User: On one helix of this target a phenylalanine shows its ring among glutamates. What is the target, and what is being designed against it?

Model: The target is a PncC-family amidohydrolase from Pseudomonas, possibly one domain of it, and the binder is a 74-residue minibinder. A structure prediction model supplies both the structures and the binding outcomes discussed here; none of them is measured.

Target sequence: MQNIEQAVHFLEKYNLVLSTAESATAGLLAATVAAVPGCDGVLESGFVVYSKRAMQSTLGVKPETLETFGMNSEEVAREMALGVLMASSADIILAITGAPTADDKRDQEVYDGAMCFACATRLAEHQGVTSETVTFPGDNNERRAAAARHALLRLPYYYERLRQTS

Starting binder sequence: MTEEERRKAEEALRRFLEEVKELEDLPFVLEVKGVFESEDFSVGLSYARNERESTLRMIVKRGKEVIYRLRVDN

In silico complex, binder last:
Amino acid sequence: MQNIEQAVHFLEKYNLVLSTAESATAGLLAATVAAVPGCDGVLESGFVVYSKRAMQSTLGVKPETLETFGMNSEEVAREMALGVLMASSADIILAITGAPTADDKRDQEVYDGAMCFACATRLAEHQGVTSETVTFPGDNNERRAAAARHALLRLPYYYERLRQTS
Amino acid sequence: MTEEERRKAEEALRRFLEEVKELEDLPFVLEVKGVFESEDFSVGLSYARNERESTLRMIVKRGKEVIYRLRVDN
Repeated sequence: MQNIEQAVHFLEKYNLVLSTAESATAGLLAATVAAVPGCDGVLESGFVVYSKRAMQSTLGVKPETLETFGMNSEEVAREMALGVLMASSADIILAITGAPTADDKRDQEVYDGAMCFACATRLAEHQGVTSETVTFPGDNNERRAAAARHALLRLPYYYERLRQTS
Repeated sequence: MTEEERRKAEEALRRFLEEVKELEDLPFVLEVKGVFESEDFSVGLSYARNERESTLRMIVKRGKEVIYRLRVDN
């Protein structure tokens, strides 16, 4: 098992405040961060937007993006991340959406087990966003847990890709 | 995909890439999206770029059914 404490240490080392946006992981990403002793200095907020309506009303995900690409897409994950970045004072945002199973009745436009991730940062004069899609084995809860851990362990990778643009 | 669907998707992609080409000289992260629709057929396209990478994604649908996906990273 990879060490989630390293993700919190990364945030502390770089003096980054994290906020999260989640669909299918339903708050598990934020909860995973919060379970680490000393998280008070790094976690600001978490948004759970489980439906298309919540994605639009809470995080400003565009109706056209949802219609064109489905809620379980990198395009939506990127807009979720930007929505939290615009609405908060956090330095770095992690967003997760996706379809942990083929029987996800919320949207059938993404293949089974695929989880979509986005990371957004605030730069001096502009924003940076990166995204990826990763497929996980296992049942729904195993995939949700794997996605939450993946997002956190990928923080150094995402930050490096976005930090270099400044 | 049928032959006609393939032809429509290729044309949609070609037109979208012409728009993306006009943006190649921008120095910062850019995200552009497009949709091309005909009856129950649609092509969704997105392009995202930063200083070190770019990603083109295409999704082709018949009604709500995804019948083709493309991802090209650079």

User: How does the starting design meet that phenylalanine?

Model: The ring belongs to the target's Phe69. The binder's Lys33, Ser46 and Ile59 pack against it. Around it, binder Arg57 pairs with target Glu74 and Glu75, binder Arg71 with Glu74, binder Glu31 with Arg78, and binder Glu53 with Arg161. This design is the first template, and any design predicted to bind better replaces it.

User: Take Gly34Arg, on the binder's strand 1. Is this design predicted to bind worse than the template?

Model: Yes, far worse, so the template stays. Gly34 makes only a slight touch on target Thr68, so little contact is at stake. With arginine there, the model finds no interface it can trust, and the contacts don't show why.

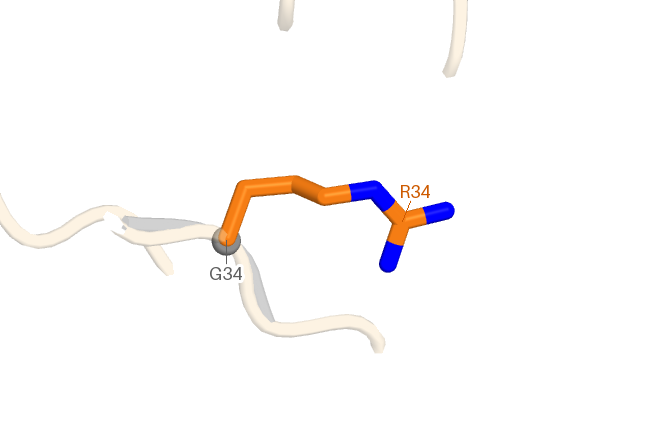
Binder Gly34Arg laid onto the earlier pose, old side chain gray and new one orange, with no target residue (these are drawn in blue) close enough to appear. Each close-up shows one of several predicted models, with close polar atoms joined by dashes; the text goes by what most predictions agree on, which may be fewer bonds.

User: Now Gly44His + Glu53Gln + Val66Ala + Arg71Lys, spread over strands 2 and 4 and a loop. Would this design be expected to bind weaker than the template, or stronger?

Model: Weaker, and by a wide margin, according to the prediction; the template is unchanged. In the template, Glu53 hydrogen-bonds to target Thr130 and pairs with Arg161, Arg71 pairs with Glu74, and Val66 packs on Glu109. The variant has no reliable predicted interface. Neutral Gln53 cannot form a salt bridge with Arg161, which is a plausible cost, but four edits came together.

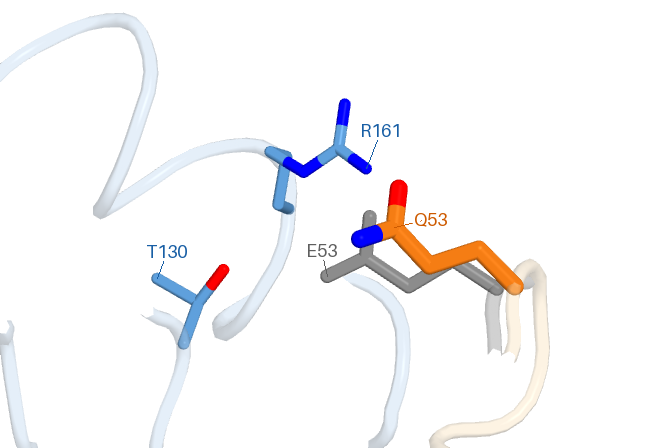
Binder Glu53Gln laid onto the earlier pose, near target Thr130 and Arg161.

User: What is predicted to happen to binding with Glu31Phe, on strand 1?

Model: It gets weaker, and the template stays. Glu31 forms a salt bridge with target Arg78. Phe31 instead packs on Glu75, Arg78 and Glu79, and binder Lys33 gains a hydrogen bond to Thr65. The likely reason is that the ring's added contact doesn't repay the lost charge pair.

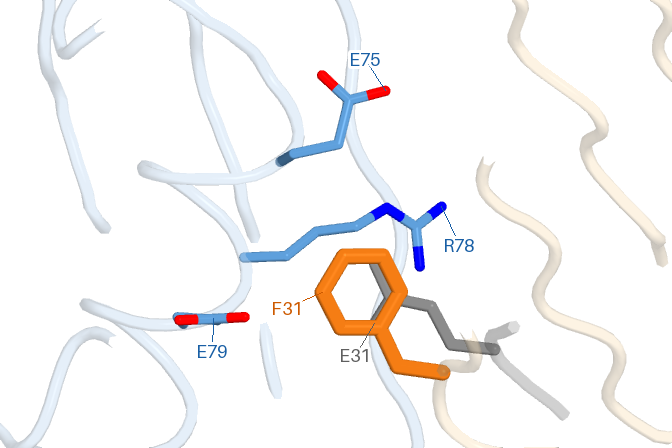
Binder Glu31Phe beside target Glu75, Arg78 and Glu79.

User: Glu53Asp shortens an acid in the loop after strand 2. Is it predicted to be worse at binding than the template?

Model: No, it's better, and it becomes the template. Asp53 keeps the salt bridge with target Arg161 but gives up the hydrogen bond to Thr130, while binder Leu30 gains packing on Gly128. Keeping the negative charge probably matters; why the shorter acid scores better is not clear from the contacts.

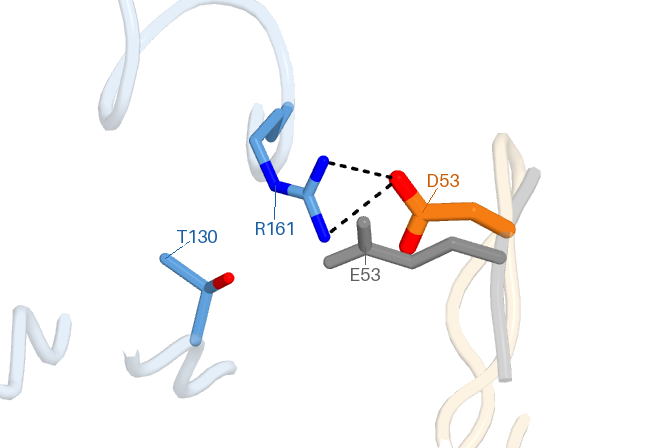
Binder Glu53Asp facing target Thr130 and Arg161.

User: From that template, consider Glu31Asp + Glu51Asp + Asp53Glu + Ile59Glu. Weaker or stronger, by prediction?

Model: Far weaker, so the template holds. Before the edits, Glu31 pairs with target Arg78, Glu51 packs on Gln164 and hydrogen-bonds to Thr165, Asp53 pairs with Arg161, and Ile59 packs on Phe69. Afterwards the binder sits differently and none of the four positions keeps a steady contact. Putting a charge at 59, where an apolar side chain met the ring, is a likely problem, though the edits can't be separated.

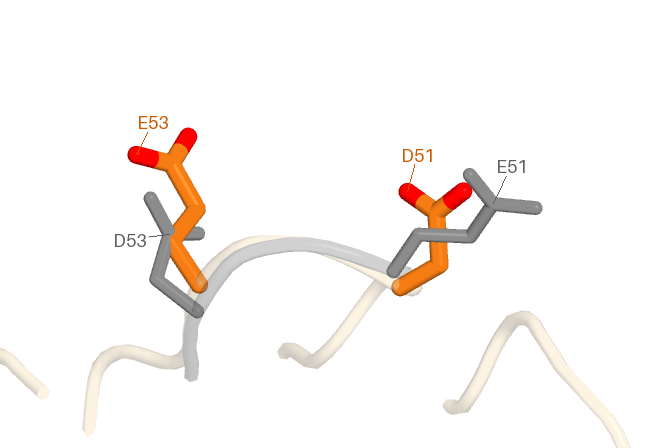
Binder Glu51Asp and Asp53Glu, with the old binder laid onto the new pose and no target residue close enough to be drawn.

User: What would you expect for binding with Ala48Leu, on strand 2?

Model: The prediction is that it improves, and Leu48 is carried forward. Ala48 only grazes target Arg78; Leu48 packs on both Arg78 and Val129. Binder Asn50 also gains a hydrogen bond to the backbone of Val129, though Leu30 loses its contacts with Arg78 and Gly128. The larger apolar side chain probably helps by covering Val129.

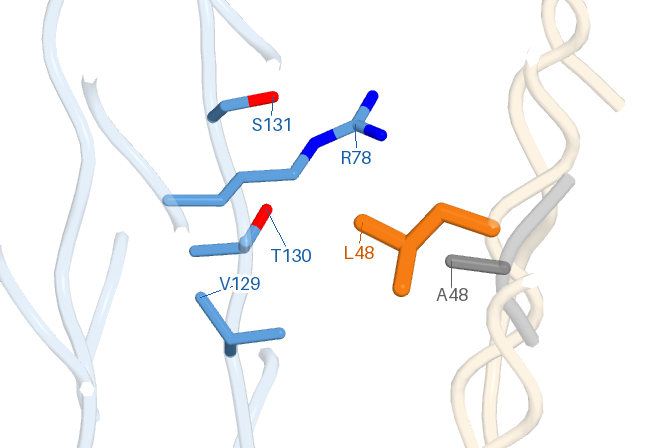
Binder Ala48Leu near target Arg78, Val129, Thr130 and Ser131.

User: Next, Leu30Asn + Gly34Arg + Phe36Pro on strand 1, with Arg52Lys in the loop. Is this combination predicted to be worse than the template?

Model: No, better, and all four edits join the template. The pose shifts. Asn30 hydrogen-bonds to target Arg78, Arg34 pairs with Glu67, and Lys52 pairs with Glu160. Pro36 touches nothing. Binder Phe28 moves off His126 onto Gln127, Gly128 and Val129, while Glu31 loses its pairing with Arg78. The new charge pairs may account for the gain, but no single edit is isolated. Arg34 alone fared badly in the original template, so its value seems to depend on its surroundings.

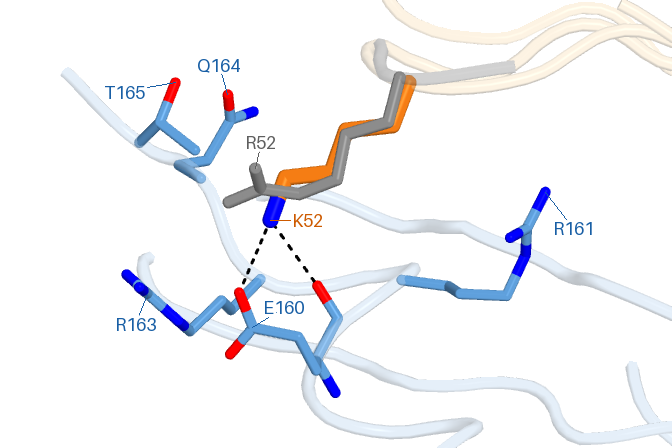
Binder Arg52Lys among target Glu160, Arg161, Arg163, Gln164 and Thr165.

User: Would Asn30Val + Asp53Glu + Glu65Lys + Val72Ile bind weaker than this template, or stronger?

Model: Probably neither; the two are predicted to be comparable, and the template stays. Val30 trades the hydrogen bond to target Arg78 for packing on Leu82. Glu53 keeps the salt bridge with Arg161 and adds a hydrogen bond to Thr130. Positions 65 and 72 touch nothing before or after. The contact gains and losses may simply offset.

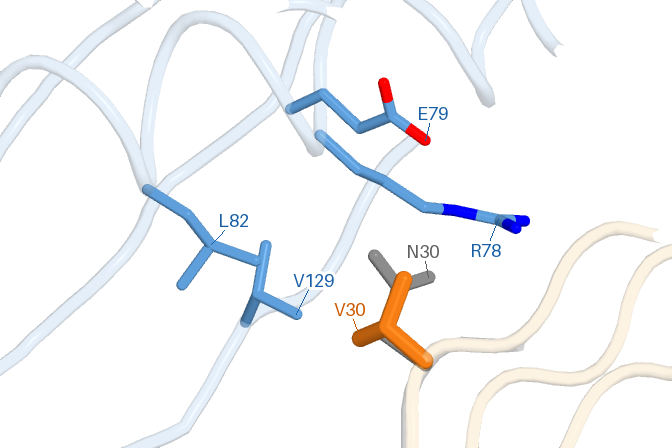
Binder Asn30Val near target Arg78, Glu79, Leu82 and Val129.

User: And what is predicted for binding with Pro27Ala + Gly44Ala + Glu65Thr + Arg71Lys?

Model: It weakens, and none of these edits is kept. Ala44 does gain packing on target Phe69. But Lys71 only grazes Glu74, where Arg71 forms a salt bridge, and binder Arg34 loses its packing on Glu64 and Glu67. The fading of the pair with Glu74 is a reasonable suspect, not a proven cause.

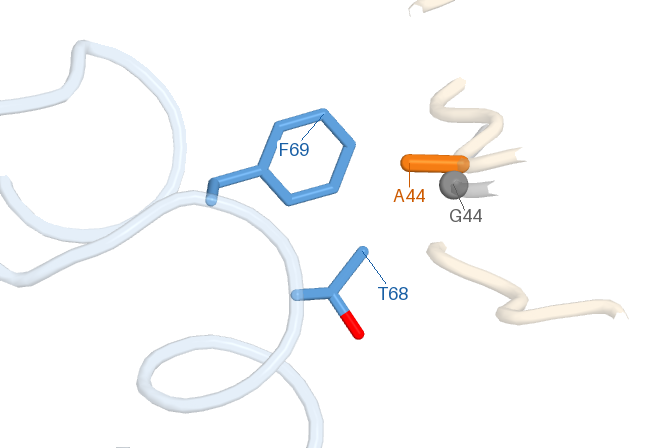
Binder Gly44Ala beside target Thr68 and Phe69.

User: Lys8Leu + Glu37Phe + Glu65Lys + Arg69Asp lie on helix 1 and strands 1 and 4. Is this design predicted to bind worse than the template?

Model: No, it's predicted to bind better, and all four edits become part of the template. Yet none of these positions holds a steady target contact, before or after. Elsewhere, binder Lys52 gains a hydrogen bond to the backbone of target Arg163, while Asn30 loses its bond to Arg78 and packs on Leu82. The contacts don't explain the improvement.

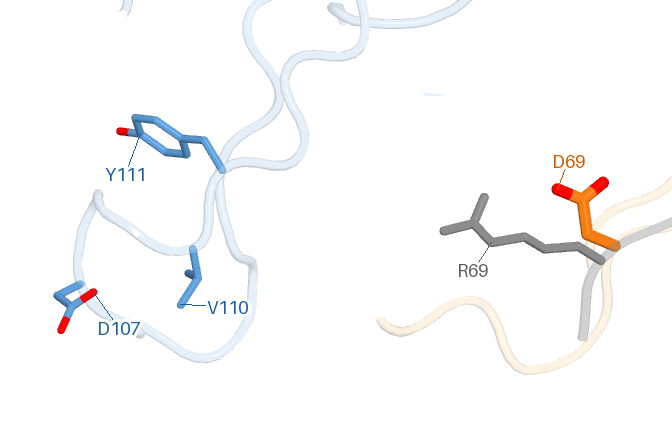
Binder Arg69Asp, with target Asp107, Val110 and Tyr111 nearby.

User: Consider Phe28Leu + Ser46Leu + Glu51Asp + Lys52Asn. Weaker or stronger than the template?

Model: Much weaker, most likely, so the template stays. Leu28 keeps target Gln127 and Gly128 but loses Leu82 and Val129. Leu46 still packs on Phe69 and Glu75 without the hydrogen bond to Glu75. Asp51 loses its packing on Gln164, and Asn52 loses hydrogen bonds to the backbone of Glu160 and Arg163. Several losses probably add up, with no way to rank them.

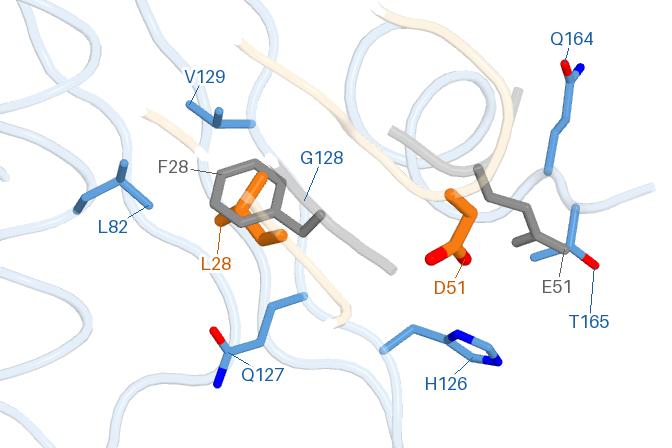
Binder Phe28Leu and Glu51Asp near target Leu82, Val129, Gln164 and their neighbours.

User: What happens to predicted binding with Leu48Trp + Glu51Asp + Lys52Tyr + Lys61Asn?

Model: It gets weaker, and the template is kept. Trp48 holds target Arg78 and Val129 and adds Thr130. Tyr52 packs on Arg161 and Thr165 but gives up Lys52's hydrogen bonds. Asn61 bonds to the backbone of Thr68 only, where Lys61 also reaches Glu67. The added aromatic contact apparently doesn't make up for the lost polar ones.

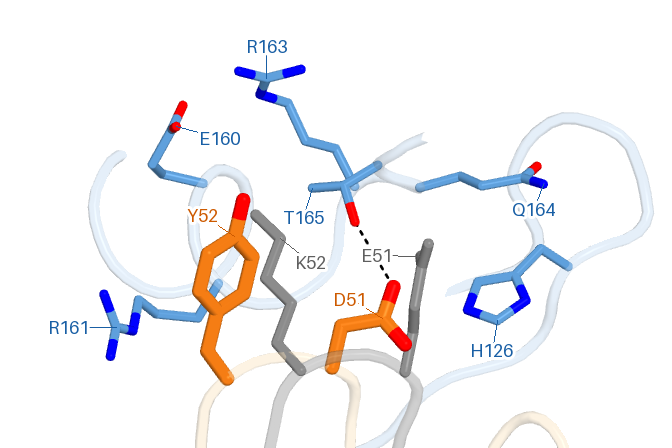
Binder Lys52Tyr and Glu51Asp among target His126, Glu160, Arg161, Arg163, Gln164 and Thr165.

User: Lys52Gly removes that loop side chain altogether. Is it predicted to be worse than the template?

Model: No, they're comparable, and the template stays. Gly52 loses the hydrogen bonds to the backbone of target Glu160 and Arg163, and binder Asp53 loses its salt bridge with Arg161. In return, Phe28 adds His126, and Glu51 moves from Gln164 to Thr165 and Ser166. Lys52 also sits near the like charge of Arg163, which may limit what it contributes.

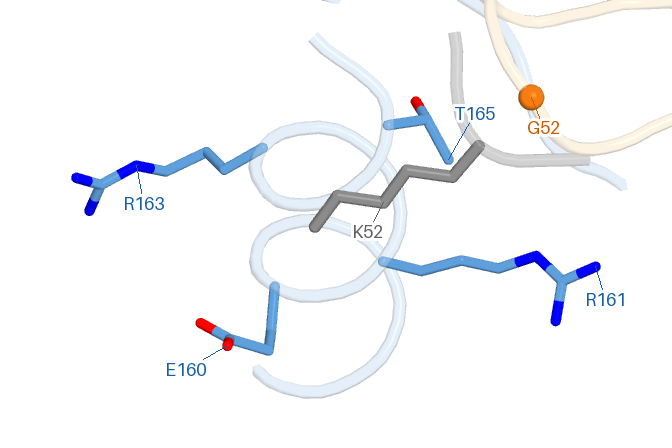
Binder Lys52Gly near target Glu160, Arg161, Arg163 and Thr165.

User: Would Phe28Asn, in the loop before strand 1, be predicted to bind weaker or stronger?

Model: Weaker, so Phe28 stays in the template. Phe28 packs on target Leu82, Gln127, Gly128 and Val129; Asn28 keeps only Gly128. Binder Asn50 also loses its bond to the backbone of Val129, though Asn30 regains one to Arg78. A small polar side chain likely covers this apolar patch poorly.

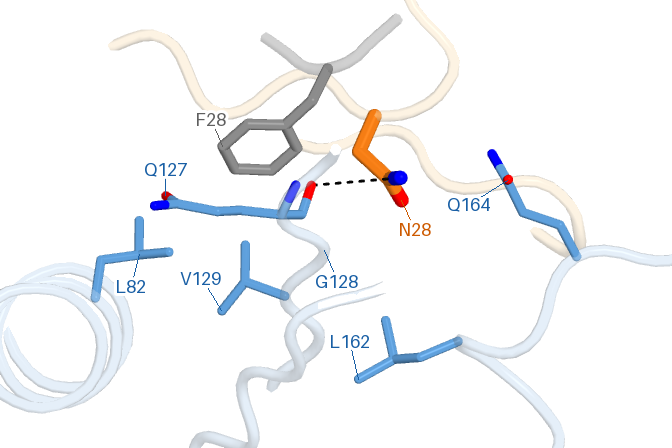
Binder Phe28Asn near target Leu82, Gln127, Gly128, Val129, Leu162 and Gln164.

User: What is the expected effect on binding of Phe28Val + Asn30Thr + Val32Arg + Ser46Ile?

Model: Binding is predicted to be far weaker, and the template stands. There, Phe28 and Asn30 pack on target Leu82, Val32 on Thr65 and Phe69, and Ser46 hydrogen-bonds to Glu75. The variant gives no dependable interface. Arg32 would bring charge to an apolar contact, a likely but unisolated cost.

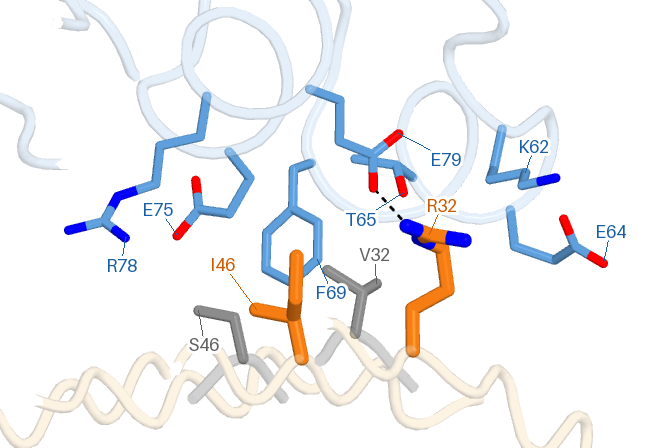
Binder Val32Arg and Ser46Ile near target Glu64, Thr65, Phe69 and Glu75.

User: Val32Phe + Lys33Arg + Leu45Asn + Asp53Tyr adds two rings. Is it predicted to be worse than the template?

Model: Yes, far worse, and the template is unchanged. Phe32 keeps target Thr65 and Phe69 and adds Lys62 and Glu64. Tyr53 hydrogen-bonds to Thr130 and the backbone of Val129, but loses the salt bridge with Arg161. Arg33 and Asn45 contribute little. These contacts don't account for so large a drop.

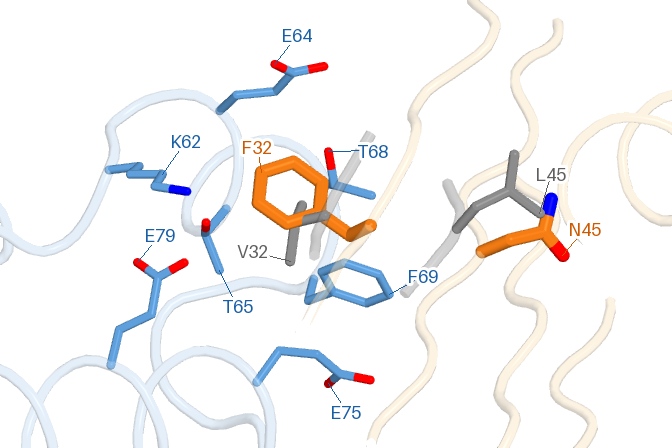
Binder Val32Phe and Leu45Asn near target Lys62, Glu64, Thr65 and Phe69.

User: Would Asn30Gln + Arg34Gln + Lys52Leu + Val72Ile bind weaker than the template, or stronger?

Model: Weaker, by prediction, so the template remains. Gln34 keeps the backbone hydrogen bond to target Glu64 but loses the salt bridge with Glu67. Gln30 swaps packing on Leu82 for a hydrogen bond to Arg78, Leu52 loses its target contacts, and Ile72 has none. The missing positive charge at 34 is a likely contributor.

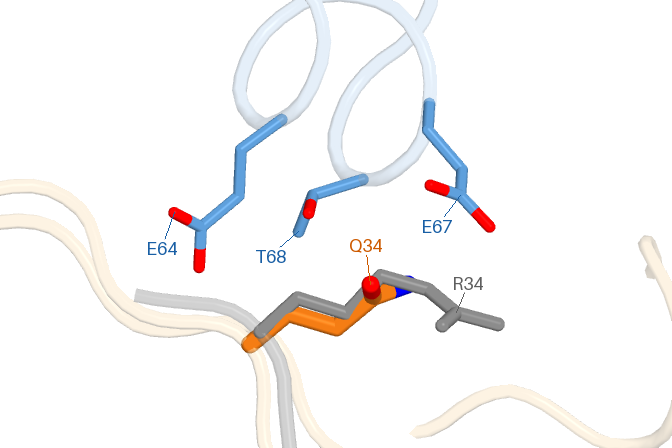
Binder Arg34Gln facing target Glu64, Glu67 and Thr68.

User: What does the prediction say about binding with Phe28Arg + Val32Leu + Leu48His + Ile59Leu?

Model: It gets far weaker, and the template stays. Arg28 hydrogen-bonds to the backbone of target Leu162 but loses Phe28's packing. His48 bonds to Arg78 and loses Val129. Leu32 gains Glu64 and Glu75, while Leu59 keeps Phe69 but not Thr68. Polar side chains at 28 and 48 probably leave the patch around Val129 poorly covered.

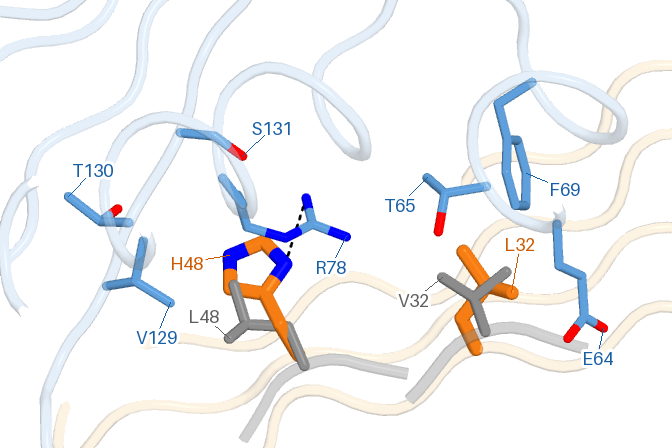
Binder Val32Leu and Leu48His near target Thr65, Phe69, Arg78 and Val129.

User: So which design comes out best?

Model: The one completed by Lys8Leu + Glu37Phe + Glu65Lys + Arg69Asp, which also carries Glu53Asp, Ala48Leu, Leu30Asn, Gly34Arg, Phe36Pro and Arg52Lys. It is predicted to bind far better than the starting design.

Best binder sequence: MTEEERRLAEEALRRFLEEVKELEDLPFVNEVKRVPFSEDFSVGLSYLRNEKDSTLRMIVKRGKKVIYDLRVDN

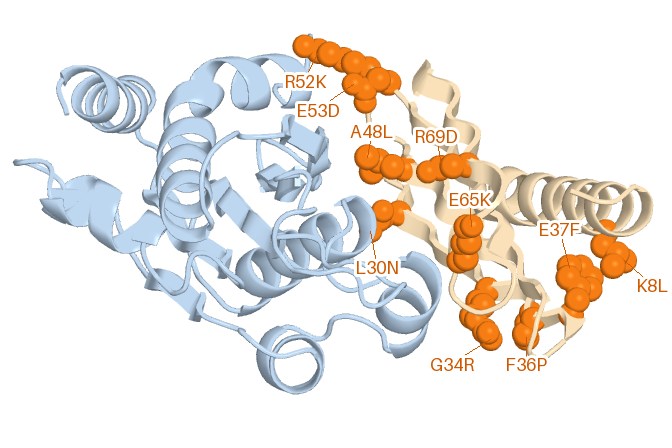
The whole complex, target pale blue and binder pale orange, with side chains that differ from the start as orange spheres.

User: What does this target want from a binder?

Model: The predictions favor apolar side chains over its apolar patches. Phe28 covers target Leu82 and Val129, and its loss alone weakens predicted binding. Leu48 covers Val129 and improves on alanine by itself. Val32 and Ile59 meet Phe69; larger side chains at 32 and charges at either position appear only in poor combinations, so avoiding them is sensible but not proven.

Around that core, the target's glutamates call for positive charge: Arg34 for Glu67, Arg57 for Glu75, Arg71 for Glu74. Arg34 depends on context, and the evidence for Arg71 comes only from combined edits. Ser46 and Lys61 add hydrogen bonds to Glu75 and to the backbone of Glu67 and Thr68.

At 53, facing Arg161, an acid is favored. Aspartate beat glutamate in the one direct comparison, and a later mix with glutamate was comparable. Positions 30 and 52 look more forgiving: a mix with valine at 30, and glycine alone at 52, were both predicted to match the template. What to avoid most clearly is a small polar side chain at 28. More broadly, extra contact is no guarantee, since several designs gained packing and were still predicted to bind worse.